The target is a potassium channel tetramerisation-type BTB domain-containing protein from Cyanobacteriota.

Target sequence: MSKKKPLSKIVPSQPKPPESLGFSFKYLQTQNEKFSIRDRDPNYFTAFLERLRDLSTLTAQEIKMNRSQSLRCHPIKWRETTEPNGFGIPNEKELVTIPYQFSLSTNEHGRVHGFFIEDLFYIVWLDPNHNLYQ

Starting nanobody binder, numbered sequentially rather than by an antibody scheme: EVQLVESGGGLVQPGGSLTLSCAASGFTISDYWMAWYRQAPGKKRELVAGVNDTGDAFYMDSVKGRFTISRDNAKNSVYLQMNSLRAEDTAVYYCAALLIANGVKQYWGQGTLVTVSS

Here is the predicted structure of the unmutated complex.
């Protein structure tokens, strides 16, 4: 009779992992010629998917606080861009508190433009040629 | 060889204070975003405070005004001053280092327990 009773112990519920960043393509605009990926080669798409994979291991807060030269994640100031009126998506004023961008790599493949809602990043524009700025 | 070692945890009464320390070895923290996370039993780990390489700090809402993160690159260390402690601050506190480059480098400490209880 070797066993002691398991007892009065508080058995914690399974620990929850931190919420990692997810991505949504709900507002992705593929028909805008300024932000076209039609002519990009497979290396572009590999870089895109690899950056999304890497960011999906982090929370939105970890990404926003990081000053990585490779990532360059920062808010968009519309008045300083070639699109001063914003993304042009429905209900933008309620959906987009702060628009954001990040780079796919240090000096290659351009940037991704979108916005966060909690730990979900909505991709709106893929901008391989840096056309948001001139 | 890479280590983050936390210290300073313990038992403290509500309203009390503690200072957590995190000493890094095997790498230099200068270019890293440094942060404290905590995890209470049955809850997911959450970011408490972070400080980037130039000293800009972030705090979760529930600790703003009570906790202060700081870094000392010369000592390769990071600190969390915790004041006005509450029962809900009870958790294991982890130090972490994050660098986003061509990929993600992330290191974690083993954690130090903070218990806030009468």

All structures and binding effects here are computed predictions, so experiments might show something different.

With tyrosine in place of Gly103 in the binder's CDR3, is the variant predicted to be affinity-enhancing, affinity-reducing or neutral?

Result: Affinity-reducing. Glycine only grazes target Asp54, and the tyrosine variant cannot be placed reliably on the target. The loop may need glycine's small size or flexibility, and the starting design stays.

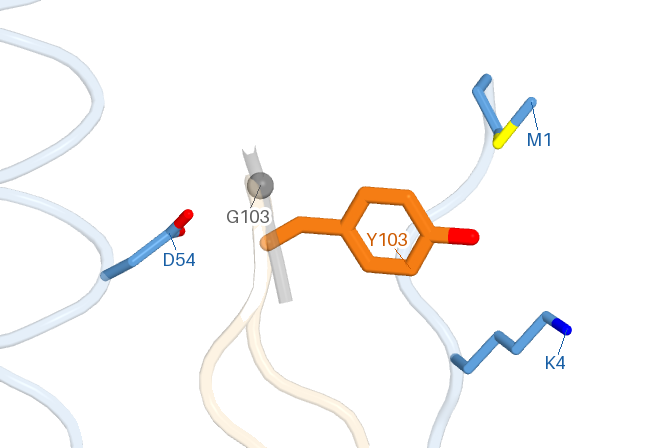
Tyrosine (orange) in place of Gly103 (gray), with target Met1, Lys4 and Asp54 (blue). Dashes in these pictures mark polar contacts in a single prediction; only those that persist from model to model count as bonds in the text.

With arginine in place of Ala57 in CDR2 and valine in place of Leu99 in CDR3, is the modelled complex more or less stable?

Result: About equally stable. Neither position makes a consistent target contact before or after, which probably explains the tolerance. Neither mutation is kept.

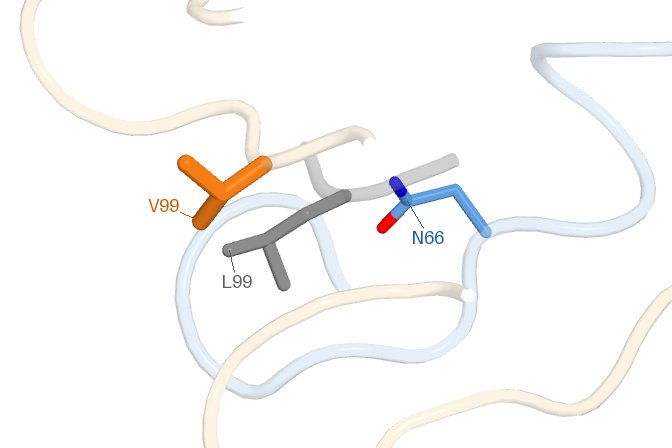
Valine in place of Leu99, with target Asn66.

What verdict describes the predicted binding consequence of serine in place of Phe58 in CDR2 and leucine in place of Ile100 in CDR3?

Result: None. Ser58 keeps target Met65 but loses Gln61. Leu100 keeps target Leu58 and Leu71, loses Asn66, and moves its backbone hydrogen bond from Ser68 to Ser70. As the binder shifts, its Trp33 gains contacts while its Ala101 and Val104 lose some. These changes seem to cancel, and the starting design stays.

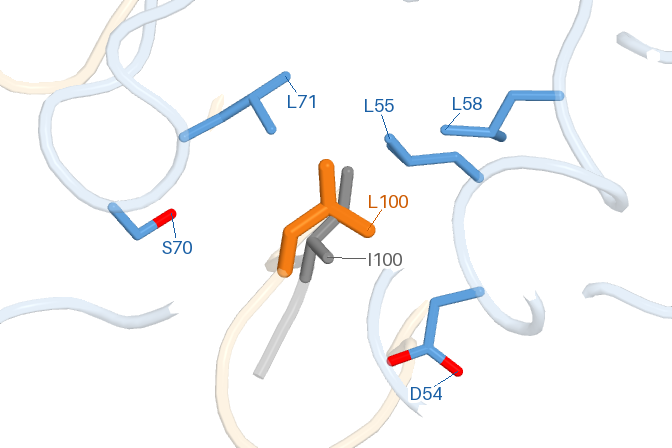
Leucine in place of Ile100, with the old binder overlaid on the new pose beside target Leu58, Ser70 and Leu71.

Are tyrosine in place of Asn52 and methionine in place of Phe58, both in CDR2, expected to enhance affinity, reduce it or leave it unchanged?

Result: Enhance it. Asn52 only brushes target Met65 and Arg67, whereas tyrosine hydrogen-bonds to the Met65 backbone and rests against Arg67. Met58 keeps target Met65 but loses Gln61, and binder Trp33 leaves target Glu62. The new contacts may outweigh the losses, though neither mutation can be credited alone. Both enter the best design so far.

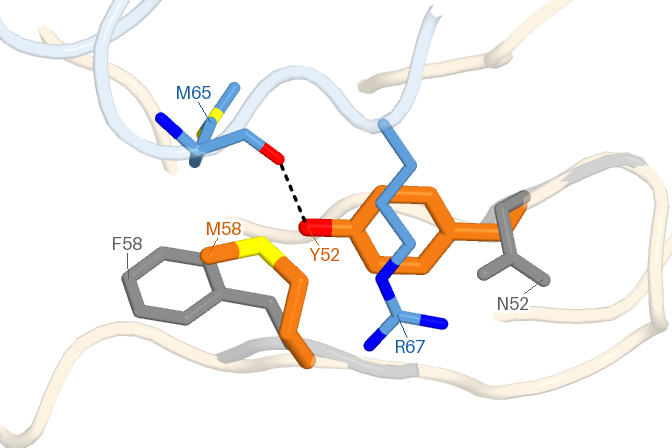
Tyrosine in place of Asn52 and methionine in place of Phe58, with the old binder overlaid on the new pose beside target Met65 and Arg67.

If phenylalanine goes in place of Ile100, is the computed complex more or less stable?

Result: Much less stable. Isoleucine nestles among target Leu58, Asn66, Ser68 and Leu71, with a backbone hydrogen bond to Ser68. Phenylalanine yields no dependable pose and is not kept. Its ring may fit poorly with the binder's present orientation and neighbouring residues.

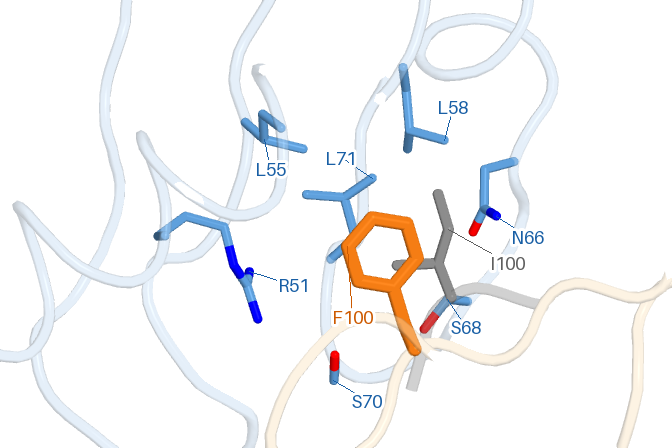
Phenylalanine in place of Ile100, with target Leu58, Asn66, Ser68 and Leu71.

What is the predicted binding consequence of serine in place of Ile100?

Result: Decline, and a large one. The binder has no convincing placement, probably because small, polar serine cannot replace the hydrophobic contact with target Leu58 and Leu71. Isoleucine stays.

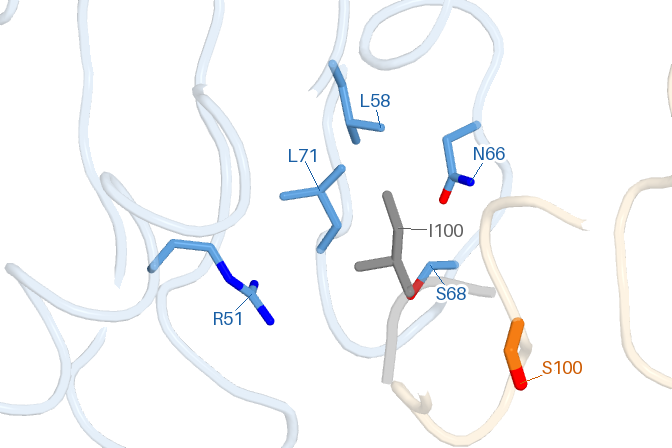
Serine in place of Ile100, overlaid on the earlier pose with target Leu58, Asn66 and Leu71.

Is valine in place of Gln106, in CDR3, predicted to be affinity-enhancing, affinity-reducing or neutral?

Result: Affinity-reducing. Glutamine lightly touches target Thr57, Leu58 and Glu62, while valine only skims Leu58. A longer, polar side chain may suit this edge, although such faint contacts are thin evidence. Glutamine stays.

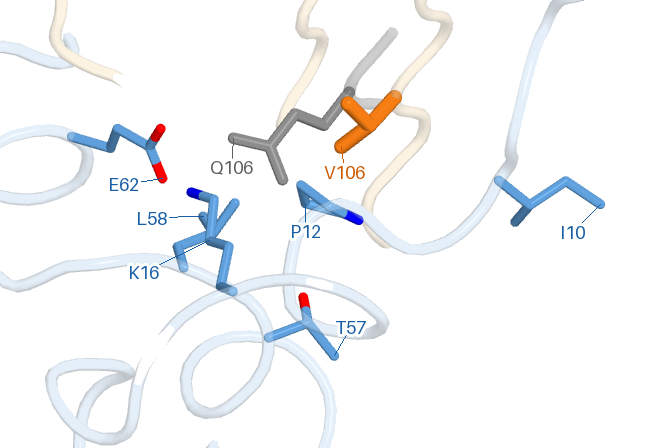
Valine in place of Gln106, with target Thr57, Leu58 and Glu62.

With glutamine in place of Thr54 in CDR2, plus serine in place of Ile100, is the modelled complex more or less stable?

Result: Far less stable. Thr54 makes only glancing contact with target Arg67, and the variant has no reliable pose. Ser100 is already very damaging alone, so glutamine's effect cannot be separated. Both are dropped.

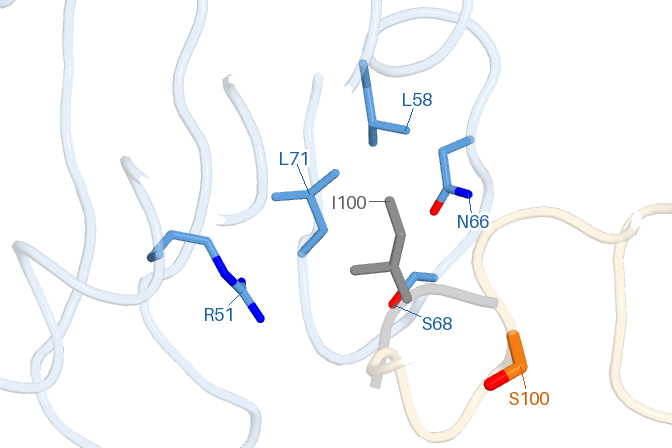
Serine in place of Ile100 in the double variant, overlaid on the earlier pose with target Leu58, Ser68 and Leu71.

Which word sums up the expected binding effect of serine in place of Tyr52?

Result: Improvement. Serine still lies against target Arg67 but gives up the hydrogen bond to the Met65 backbone. The binder shifts, and its Trp33 takes over that bond and meets target Asn66, while framework Leu47 reaches target Glu62. Binder Asp56 loses its salt bridge to target Arg67, and Ile100 loses its contact with target Asn66 and its bond to Ser68. The smaller residue may allow better overall seating. Ser52 joins the best design so far.

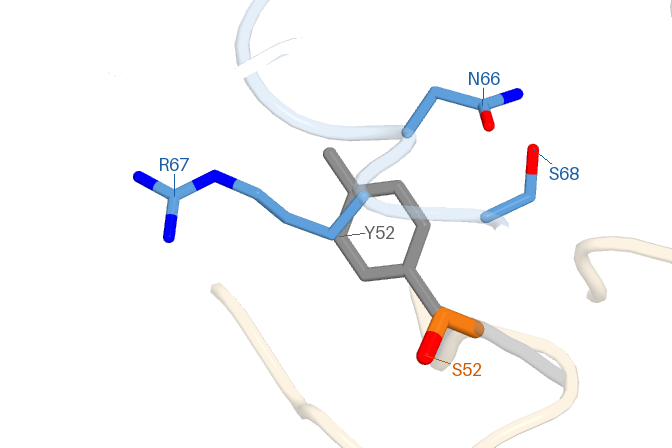
Serine in place of Tyr52, with the old binder overlaid on the new pose beside target Asn66, Arg67 and Ser68.

Do leucine in place of Gly50 in CDR2 and glutamine in place of Asn102 in CDR3 enhance, reduce or preserve predicted affinity?

Result: They reduce it sharply. Gly50 just reaches target Met65, and Asn102 just reaches target Asp54. With both enlarged, no trustworthy pose emerges. Crowding is plausible, but either mutation could be responsible, and neither is kept.

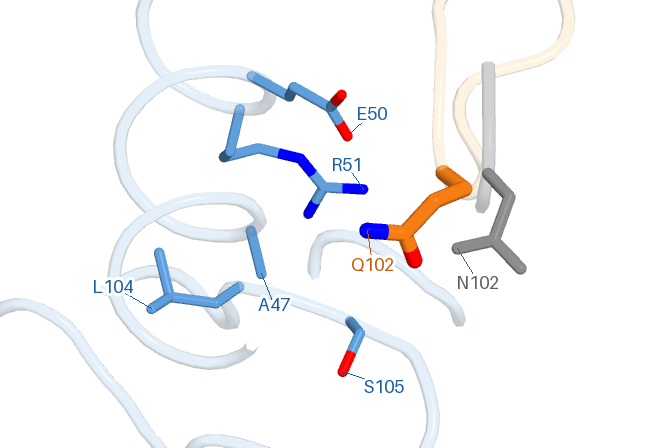
Glutamine in place of Asn102, with target Ala47, Glu50 and Arg51.

With leucine in place of Thr54 and aspartate in place of Leu98 in CDR3, is the computed complex more or less stable?

Result: Much less stable. Thr54 rests on target Gln69 and Leu98 on target Leu58, whereas the variant's placement is uncertain. Aspartate may be costly because it trades hydrophobic contact for a negative charge near target Glu62, but it is not tested alone. Both are discarded.

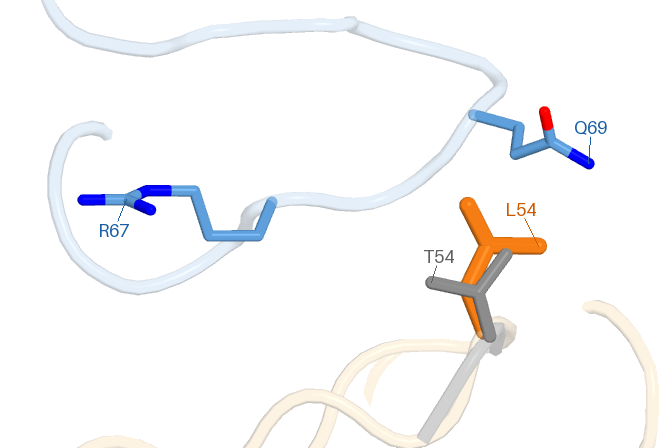
Leucine in place of Thr54, overlaid on the earlier pose with target Arg67 and Gln69.

What follows for predicted binding from serine in place of Asp53 in CDR2?

Result: Decline. Aspartate lies against target Ser68 and Gln69 and hydrogen-bonds to the Gln69 backbone, while serine holds no lasting contact. The pose shifts, and binder Thr54 also loses target Gln69. Ile100 regains its earlier contacts with target Asn66 and Ser68, apparently too little to compensate. Asp53 stays.

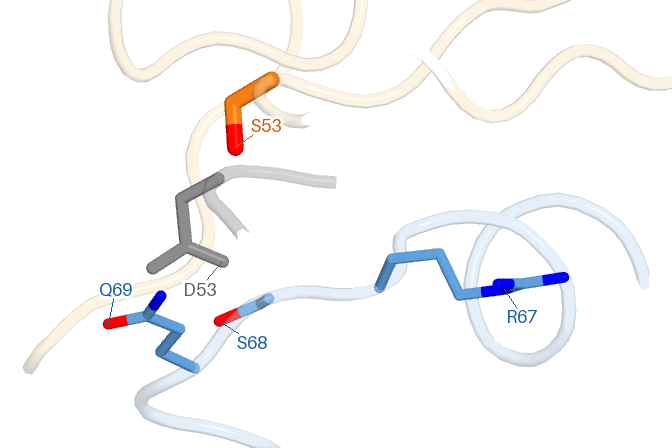
Serine in place of Asp53, with target Arg67, Ser68 and Gln69.

Is the variant with serine in place of Trp33 in CDR1 and tyrosine in place of Ala101 in CDR3 modelled as affinity-enhancing, affinity-reducing or neutral?

Result: Strongly affinity-reducing. Tryptophan covers target Met65 and Asn66 and bonds to the Met65 backbone, but serine scarcely reaches either. The backbone hydrogen bond from position 101 moves from target Arg51 to Ser70, and in the shifted pose binder Asp53 loses target Gln69. Losing the large ring is a likely cause, though tyrosine may contribute. Neither is kept.

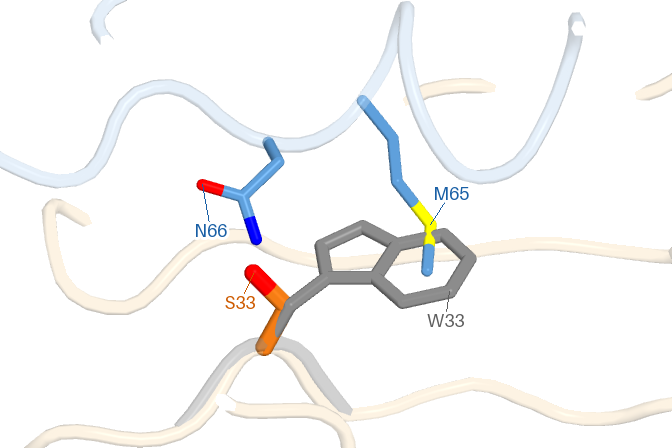
Serine in place of Trp33, with the old binder overlaid on the new pose beside target Met65 and Asn66.

With tyrosine in place of Trp33 and tryptophan in place of Tyr59 in CDR2, is the predicted complex more or less stable?

Result: Less stable. Tyr33 preserves the hydrogen bond and the contacts with target Met65 and Asn66, and position 59 still only grazes Met65. The contacts do not explain the decline, and both mutations are dropped.

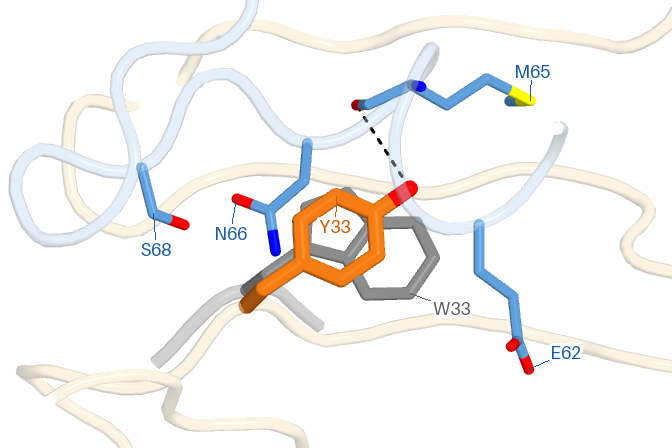
Tyrosine in place of Trp33, with target Glu62, Met65 and Asn66.

What verdict captures the computed binding effect of arginine in place of Leu98 and phenylalanine in place of Ile100?

Result: Improvement. Arginine keeps the contact with target Leu58 and adds a salt bridge to Glu62. Phenylalanine retains isoleucine's contacts with target Leu55 and Leu58 and its backbone bond to Ser70, and also presses against Arg51, Asp54, Ser70 and Leu71. Binder Ala101 and Gly103 lose backbone bonds to target Arg51 and Asp54, respectively.

The ring that fares badly in the earlier design may fit here because of the shift accompanying Ser52, the presence of Arg98, or both. Neither new mutation is isolated in this setting, and both join the best design so far.

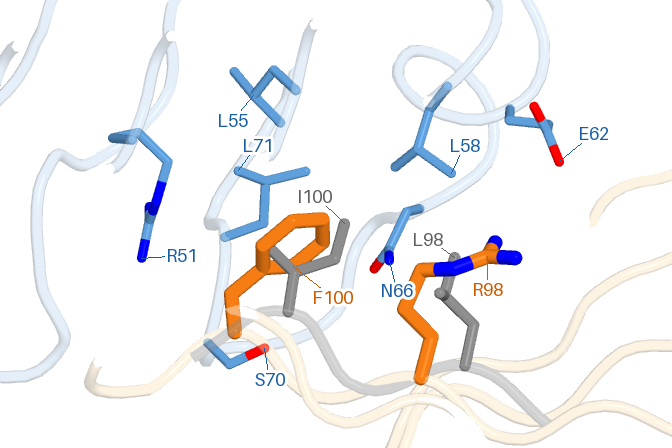
Arginine in place of Leu98 and phenylalanine in place of Ile100, with target Leu55, Leu58, Glu62 and Leu71.

Is aspartate in place of Gly103 expected to be affinity-enhancing, affinity-reducing or neutral?

Result: Strongly affinity-reducing. Glycine lightly touches target Arg53 and Asp54, and the variant has no credible pose. As with tyrosine, a side chain may crowd or strain the loop, and repulsion from target Asp54 could add to the cost. Glycine stays.

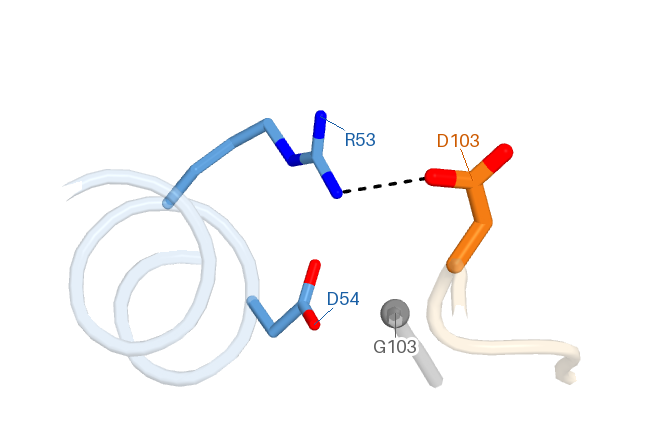
Aspartate in place of Gly103, with target Arg53 and Asp54.

The best design overall carries Ser52, Met58, Arg98 and Phe100. It is predicted to bind far better than the start, with moderate confidence in its modelled interface.

Final sequence: EVQLVESGGGLVQPGGSLTLSCAASGFTISDYWMAWYRQAPGKKRELVAGVSDTGDAMYMDSVKGRFTISRDNAKNSVYLQMNSLRAEDTAVYYCAARLFANGVKQYWGQGTLVTVSS

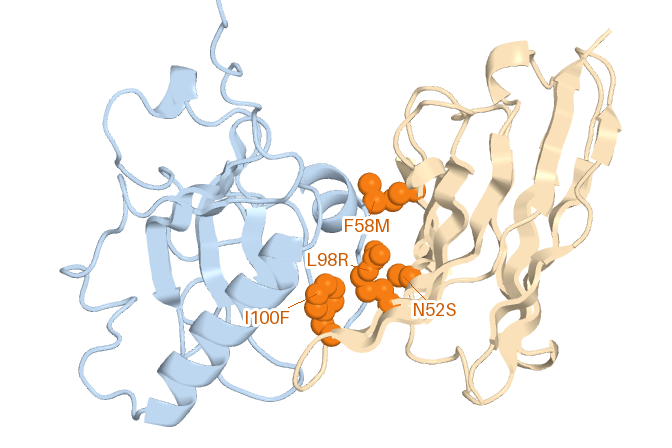
The final complex, with the target pale blue, the binder pale orange and the side chains that differ from the start as orange spheres.

The predictions favor a hydrophobic residue at binder position 100, against target Leu55, Leu58 and Leu71. Phenylalanine does well there only in the design that also has Ser52 and Arg98, whose long, positive side chain spans target Leu58 and Glu62. Along target Met65 to Gln69, they favor tryptophan at binder position 33, a small serine at 52 and a hydrogen-bonding aspartate at 53, with Met58 alongside. Framework Tyr37, Leu47 and Met60 complete the contact with target Gln61, Glu62 and Met65.

They disfavor serine at binder positions 53 and 100, tyrosine or aspartate at 103, and valine at 106. Replacing Trp33, enlarging Gly50 or making position 98 acidic also looks risky, though that evidence comes only from paired mutations.